Interviewer: The target is a polymerase nucleotidyl transferase domain-containing protein from the Patescibacteria group.

Target sequence: MNNVYDEFVEDLKKRSDVLGIILFGSWARGNNRPDSDVDLVVILKEGFRRTVEYRGSQAFEIIYTIDNSAFDYWESHKDDCAGLWEVAKVLYDKNGTIQRLQKRVKRMLKPGKKPYDQYQLGQLRFDAEDQLNYVKKIRTDDPTTARMILLNKVFVLTELFFDIKQLWTPAPKQRLMRIKNIAPSFYELLVKLYRENRLLEQEKIAEAIIDFVFSKS

Starting binder: DEDDEEYEREMFEMFRFALDQMRELAAALASSSPSGPSADRARSRSDFAFSLYMALLFSYERWRESKQ

A model of the two together, with the target as the first chain:
Amino acid sequence: MNNVYDEFVEDLKKRSDVLGIILFGSWARGNNRPDSDVDLVVILKEGFRRTVEYRGSQAFEIIYTIDNSAFDYWESHKDDCAGLWEVAKVLYDKNGTIQRLQKRVKRMLKPGKKPYDQYQLGQLRFDAEDQLNYVKKIRTDDPTTARMILLNKVFVLTELFFDIKQLWTPAPKQRLMRIKNIAPSFYELLVKLYRENRLLEQEKIAEAIIDFVFSKS
Amino acid sequence: DEDDEEYEREMFEMFRFALDQMRELAAALASSSPSGPSADRARSRSDFAFSLYMALLFSYERWRESKQ
């Protein structure tokens, strides 16, 4: 029980302009460290402000916004929206404001991501293979640039994996654990690549990653 | 060992590059129009730098764990 946390939340509930309070992030997941920021979305009657407020040593990272602005942001950032609402806890809901917002979000997310057609998948695979060929071309003359391109492409492939499977993409901090849970063989390839310091071996593993991401399930 | 030390030095170089790019592009976006081709190019380079930075974090954490 964090007395500073409770006091801060109660202070917010006392404001007449506050319509709802949504907890997300590590505190909502229950895996916060003692020094983790408390992440809040606070729905106001009007206004917008993103800020960090402190009570003693406890930081509160707060997005003050209105319901329509929150929804507009989530509509443009559906992966972030899905991640937030997966763990979110509603701490305060004045007159059903948050309940209605949550219903809008559920309706918006229900169709899932649009599938790629075969032409789009072909272009994406070609692009990944072409980038890996470029890594191989420059590895001897500029190995550091080659590694940066390889690592960037592998990270992008972790995002594309979710897009191809029509799943909402977790934020980077939760992404590898989500991959471990739903695709353990892909997780093992990624860990193998990330532990490897030899560029030639990383290239071979990246080929296997491309094959995995673009293979049929 | 000497290969490990060289690799860690390379990783610091790549981290510095990604962080410098993110700072430079943030400054450029703050000083220029929020829209248009210049802002679009700055956002695209910022996306690469962020992705690279995250990839380096993934790599460094796993590589360090493997050395413990």

Designer: Every structure and outcome here is computed, and none has experimental support.

Interviewer: The first round swaps Arg62 to Lys in the binder's second helix, where arginine rests against the target's Tyr194. Is the variant a weaker or stronger partner?

Designer: Apparently neither, by prediction. Lysine keeps Tyr194 and also reaches the target's Val191 and Arg195. Both side chains have a long hydrocarbon stem, which may be what matters here. Arg62 stays.

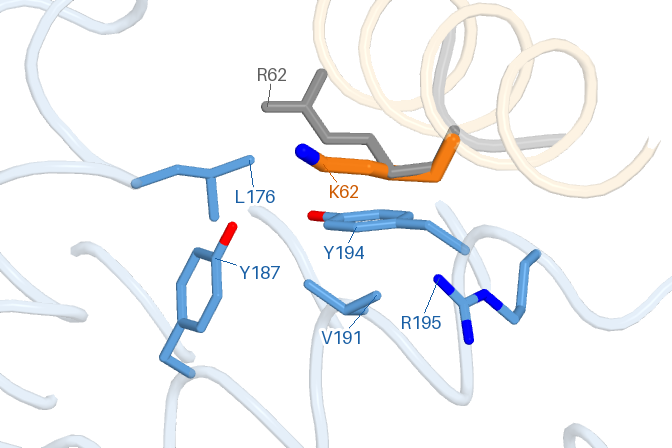
Arg62 to Lys near Val191, Tyr194 and Arg195, with the old side chain gray, the new one orange and target residues blue. Throughout, dashed lines are the polar contacts of just the one model drawn; some don't hold up in repeat predictions, and the text doesn't count them.

Interviewer: Near that helix's end, Ser66 touches the target's Arg195. Is Ser66 to Ala expected to keep, gain or lose binding?

Designer: It is likely to keep it. Alanine makes the same contact, so the hydroxyl seems dispensable. With nothing gained, the serine remains.

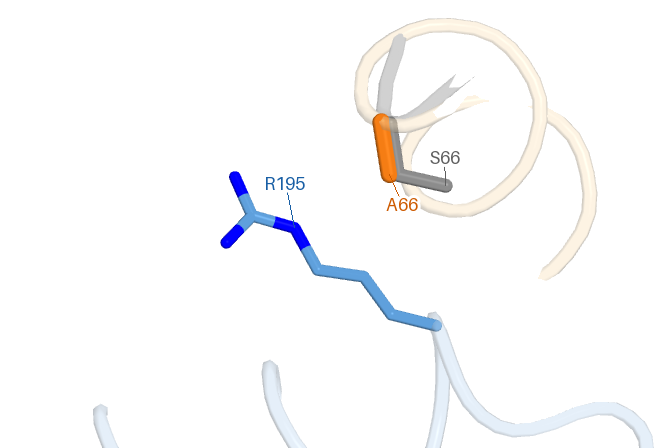
Ser66 to Ala beside the target's Arg195.

Interviewer: Phe58, also in the second helix, lies against the target's Phe155, Pro172, Leu176 and Tyr194. Could Phe58 to Ile give a tighter hold?

Designer: No, the predicted hold stays similar. Isoleucine retains only Phe155 and Tyr194, and the binder's Ser59 loses its hydrogen bond to the Tyr194 backbone. Other binder residues may compensate: Ser51 hydrogen-bonds to Asn152, Ser59 meets Leu151, and Arg62 reaches Leu176. Phe58 is kept.

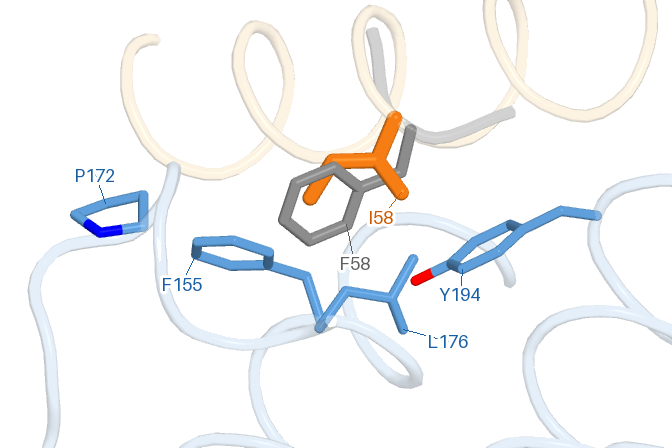
Phe58 to Ile among the target's Phe155, Pro172, Leu176 and Tyr194.

Interviewer: One turn back, Ala55 faces the target's Leu151 and Phe155. How does Ala55 to Val stack up against the best design so far?

Designer: Far behind it in predicted binding. Valine touches Leu151 and Tyr194 but not Phe155. The binder's Phe48 gains Met148, while Phe58 loses Leu176 and Ser59 loses its hydrogen bond. A branched side chain probably crowds this spot and shifts the helix.

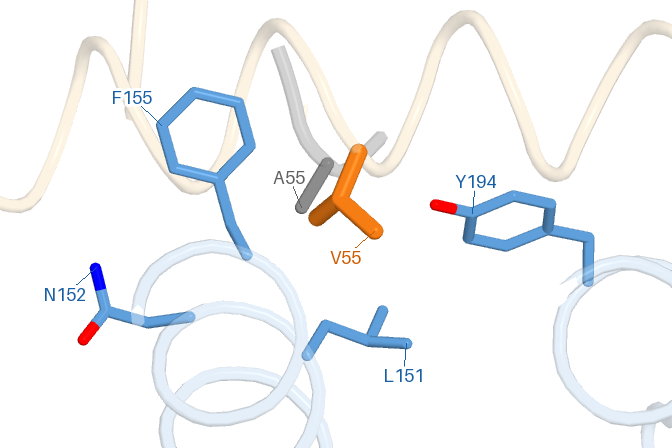
Ala55 to Val near the target's Leu151, Phe155 and Tyr194.

Interviewer: In the binder's first helix, Phe17 leans on the target's Met148. Does Phe17 to His make a weaker or stronger partner?

Designer: Much weaker, it appears, with no reliable bound arrangement predicted. Methionine pairs well with a nonpolar aromatic ring, and the smaller, more polar histidine may be a poor substitute.

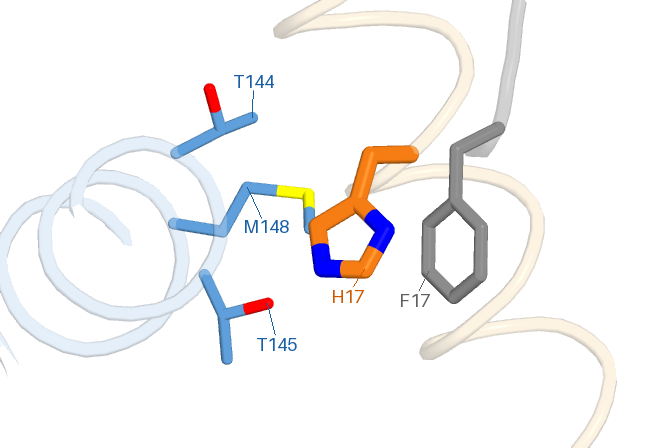
Phe17 to His, overlaid on the earlier design's pose, near the target's Thr144 and Met148.

Interviewer: Phe48, in the second helix, touches the target's Asn152 and hydrogen-bonds to it through the backbone. Should Phe48 to Trp keep, gain or lose binding?

Designer: It is predicted to gain binding. Tryptophan preserves those interactions, adds a hydrogen bond to Asn152 and spreads onto the target's Met148 and Ile149. Its larger ring, with an NH donor, seems suited to a greasy patch with a polar neighbor. This becomes the best design so far.

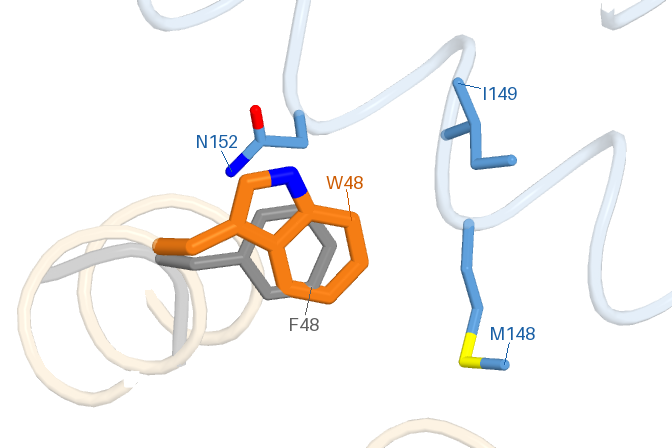
Phe48 to Trp beside the target's Met148, Ile149 and Asn152.

Interviewer: Along that helix, Ser59 sits against the target's Tyr194 and hydrogen-bonds to its backbone. Could Ser59 to Ala tighten the hold?

Designer: No, the predicted hold is far looser, and no convincing complex emerges. Alanine lacks the hydroxyl that makes the bond. That may contribute, although the Ile58 variant lost the same bond without an overall cost.

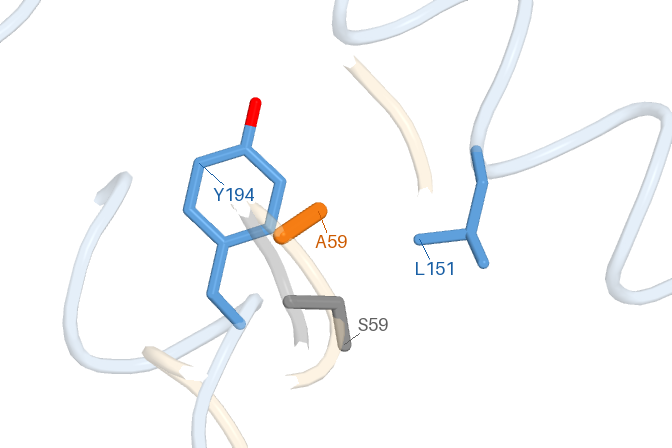
Ser59 to Ala, overlaid on the earlier design's pose, near the target's Leu151 and Tyr194.

Interviewer: How does Ser59 to Asn, a larger polar residue at that Tyr194 contact, compare with the best design so far?

Designer: Its computed binding falls far behind. Asparagine touches the target's Leu151 and Tyr194 but does not make the backbone hydrogen bond. Together, the two swaps suggest this position needs both serine's small size and its hydroxyl.

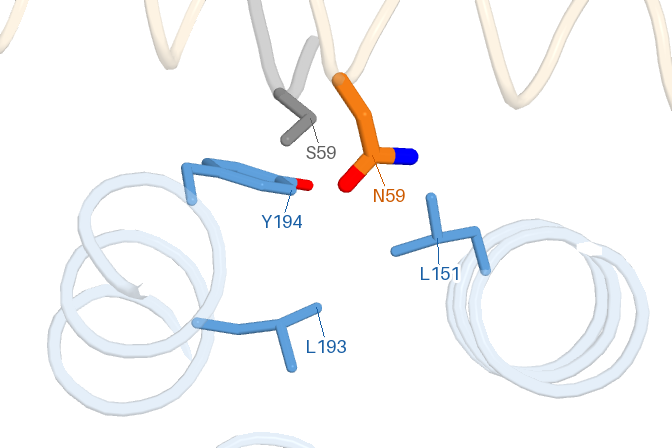
Ser59 to Asn near the target's Leu151, Leu193 and Tyr194.

Interviewer: In the Trp48 design, the binder's Ala55 touches just Leu151 on the target. Does Ala55 to Gly give a weaker or stronger partner?

Designer: Stronger, the prediction says. Glycine only grazes the target's Leu151, Phe155 and Tyr194. The binder's Ser59 picks up Leu151, while its Trp63 leaves Arg195. Glycine usually destabilizes a helix, but removing the methyl may let this one settle against the target, which fits valine's poor showing. Gly55 joins Trp48 in the best design so far.

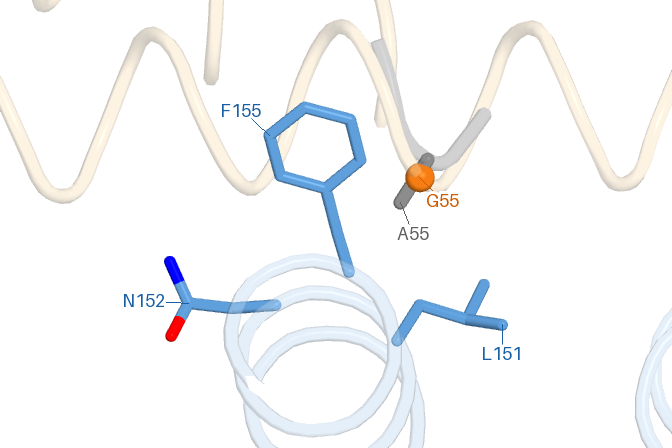
Ala55 to Gly near the target's Leu151, Asn152 and Phe155.

Interviewer: Early in the first helix, Tyr7 lies against the target's Arg147 and loop residue Asn197. Would you expect Tyr7 to Gln to keep, gain or lose binding?

Designer: It is likely to lose a great deal, and the binder has no dependable modelled placement. An aromatic ring offers arginine a broad, flat surface, which flexible glutamine probably cannot replace.

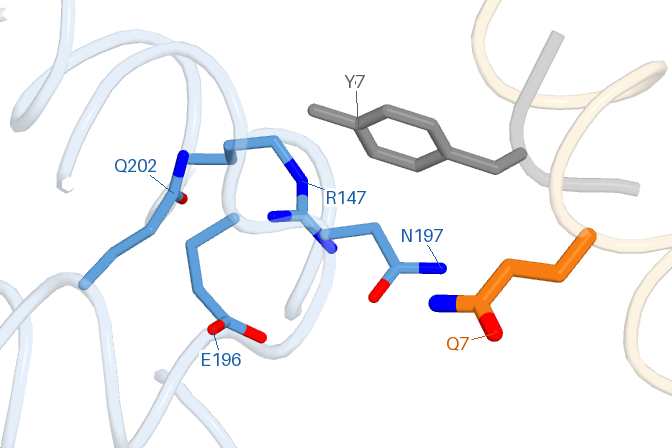
Tyr7 to Gln, overlaid on the earlier design's pose, near the target's Arg147 and Asn197.

Interviewer: Could Tyr7 to Leu, putting a nonpolar side chain by the same Arg147 and Asn197, give a tighter hold?

Designer: No, a much looser one is predicted, again without a trustworthy complex. Neither polarity nor greasiness alone seems sufficient, which points to tyrosine's ring or reach. These swaps cannot tell us whether its hydroxyl matters.

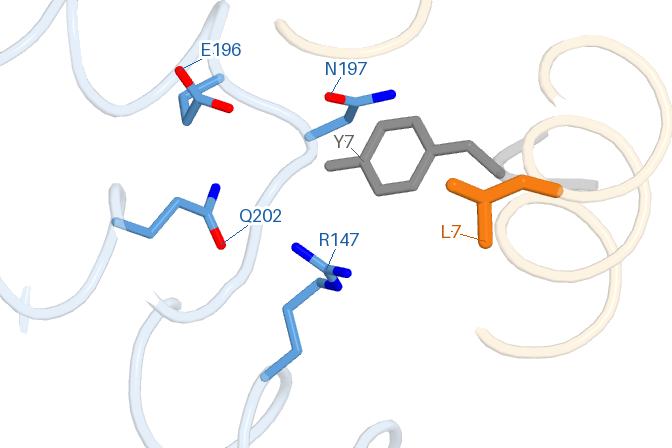
Tyr7 to Leu, overlaid on the earlier design's pose, near the target's Arg147 and Asn197.

Interviewer: Met14, in the first helix, nestles against the target's Thr144, Arg147 and Met148. How does Met14 to Phe measure up to the best design so far?

Designer: Far behind in the predictions, which leave its position on the target uncertain. Methionine can bend to fit an uneven surface, whereas a rigid, wider ring may not be accommodated.

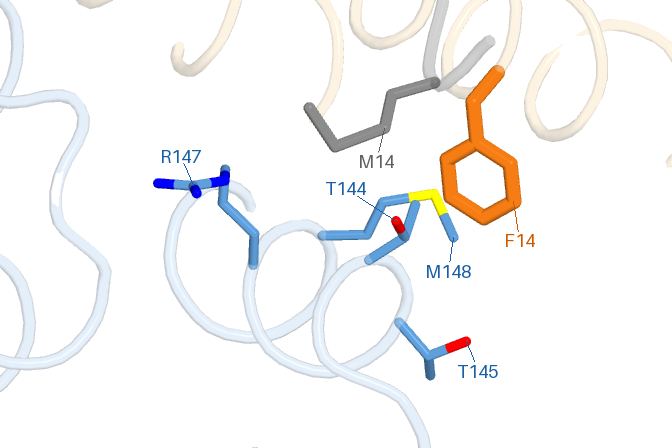
Met14 to Phe, overlaid on the earlier design's pose, near the target's Thr144, Arg147 and Met148.

Interviewer: One turn earlier, Glu10 rests against the target's Thr144 and Arg147, with a hydrogen bond to the first and a salt bridge to the second. Is the Glu10 to Lys variant weaker or stronger?

Designer: Far weaker, as modelled, with no credible docked arrangement. Lysine cannot accept that hydrogen bond and would put a positive charge beside Arg147, probably replacing attraction with repulsion.

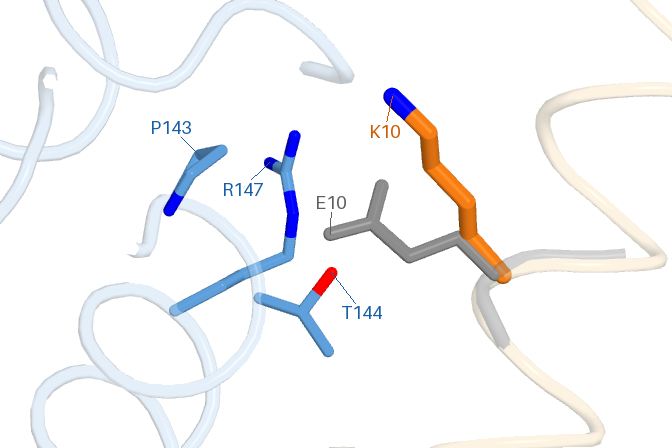
Glu10 to Lys, overlaid on the earlier design's pose, near the target's Thr144 and Arg147.

Interviewer: In the second helix, Leu52 contacts the target's Met148. Is Leu52 to Ile likely to keep, gain or lose binding?

Designer: A large loss is predicted. Isoleucine keeps Met148 and adds the target's Asn152, but the binder's Trp48 loses Met148, Ile149 and its backbone hydrogen bond to Asn152. Branching closer to the backbone apparently dislodges the tryptophan one turn away.

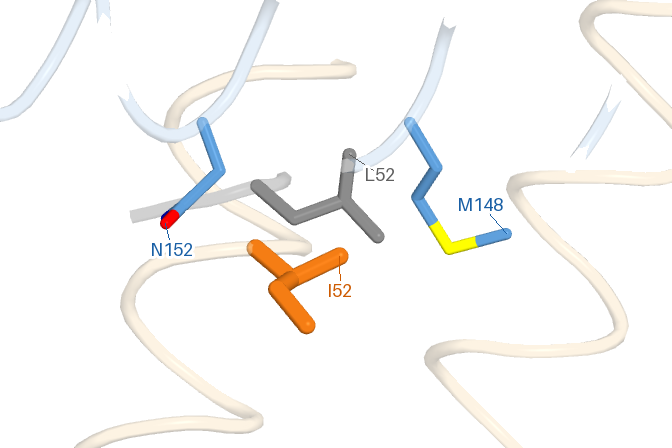
Leu52 to Ile beside the target's Met148 and Asn152.

Interviewer: Next door, the binder's Ser51 touches the target's Phe155. Could Ser51 to Met tighten the hold?

Designer: No, the computed hold is much looser. Methionine still touches Phe155, and the binder's Ser59 slips off Leu151. The extra bulk may interfere with close seating, but those contacts don't fully explain so large a drop.

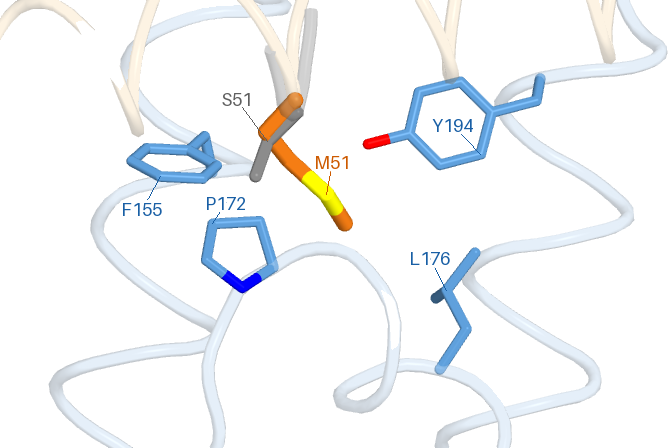
Ser51 to Met, with the old binder overlaid on the new pose, near the target's Phe155 and Pro172.

Interviewer: Back at the binder's Glu10, with its bonds to the target's Thr144 and Arg147, how does Glu10 to Tyr compare with the best design so far?

Designer: Far behind in predicted binding, and no clear bound state appears. Tyrosine is neutral, so charge repulsion cannot explain both swaps here. Losing the carboxylate is the likelier common cause.

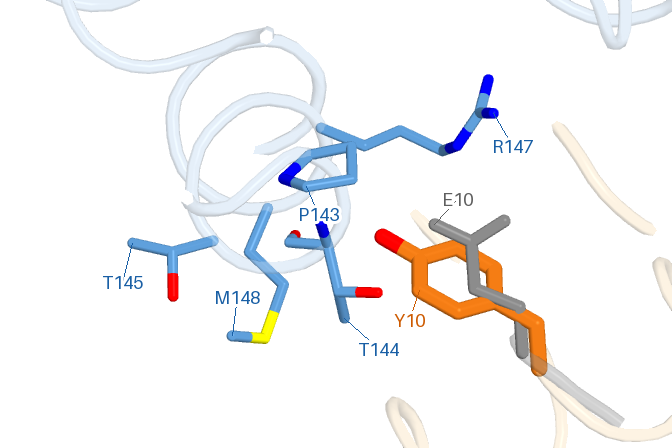
Glu10 to Tyr, overlaid on the earlier design's pose, near the target's Thr144, Arg147 and Met148.

Interviewer: Which design is best overall?

Designer: The one carrying Phe48 to Trp and Ala55 to Gly. Its modelled interface is confident, and its predicted binding is far better than the starting design's.

Final binder: DEDDEEYEREMFEMFRFALDQMRELAAALASSSPSGPSADRARSRSDWAFSLYMGLLFSYERWRESKQ

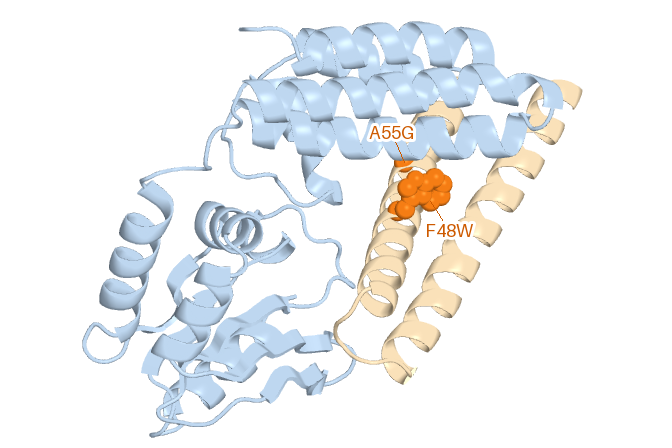
The whole final complex, with the target pale blue, the binder pale orange and the changed positions, Trp48 and Gly55, as orange spheres.

Interviewer: What does this target want from a binder?

Designer: Against the target's Thr144, Arg147 and Met148, the predictions favor a closely matched first helix: tyrosine at 7, a carboxylate at 10, flexible methionine at 14 and a nonpolar ring at 17. Every replacement tried there left the complex in doubt.

On the second helix, they favor tryptophan at 48 over the target's Met148, Ile149 and Asn152, with leucine beside it at 52. Facing the target's Leu151, Phe155 and Tyr194, they favor small residues: serine at 51, glycine at 55 and serine's hydroxyl at 59. The binder's Met54 and Phe58 cover the hydrophobic patch around the target's Phe155 and Pro172, though Met54 is untested. There is some latitude for isoleucine at 58, lysine at 62 and alanine at 66.

They argue against added bulk at 14, 51, 55 or 59, branching near the backbone at 52 or 55, and giving up the acid or the aromatic ring beside the target's Arg147.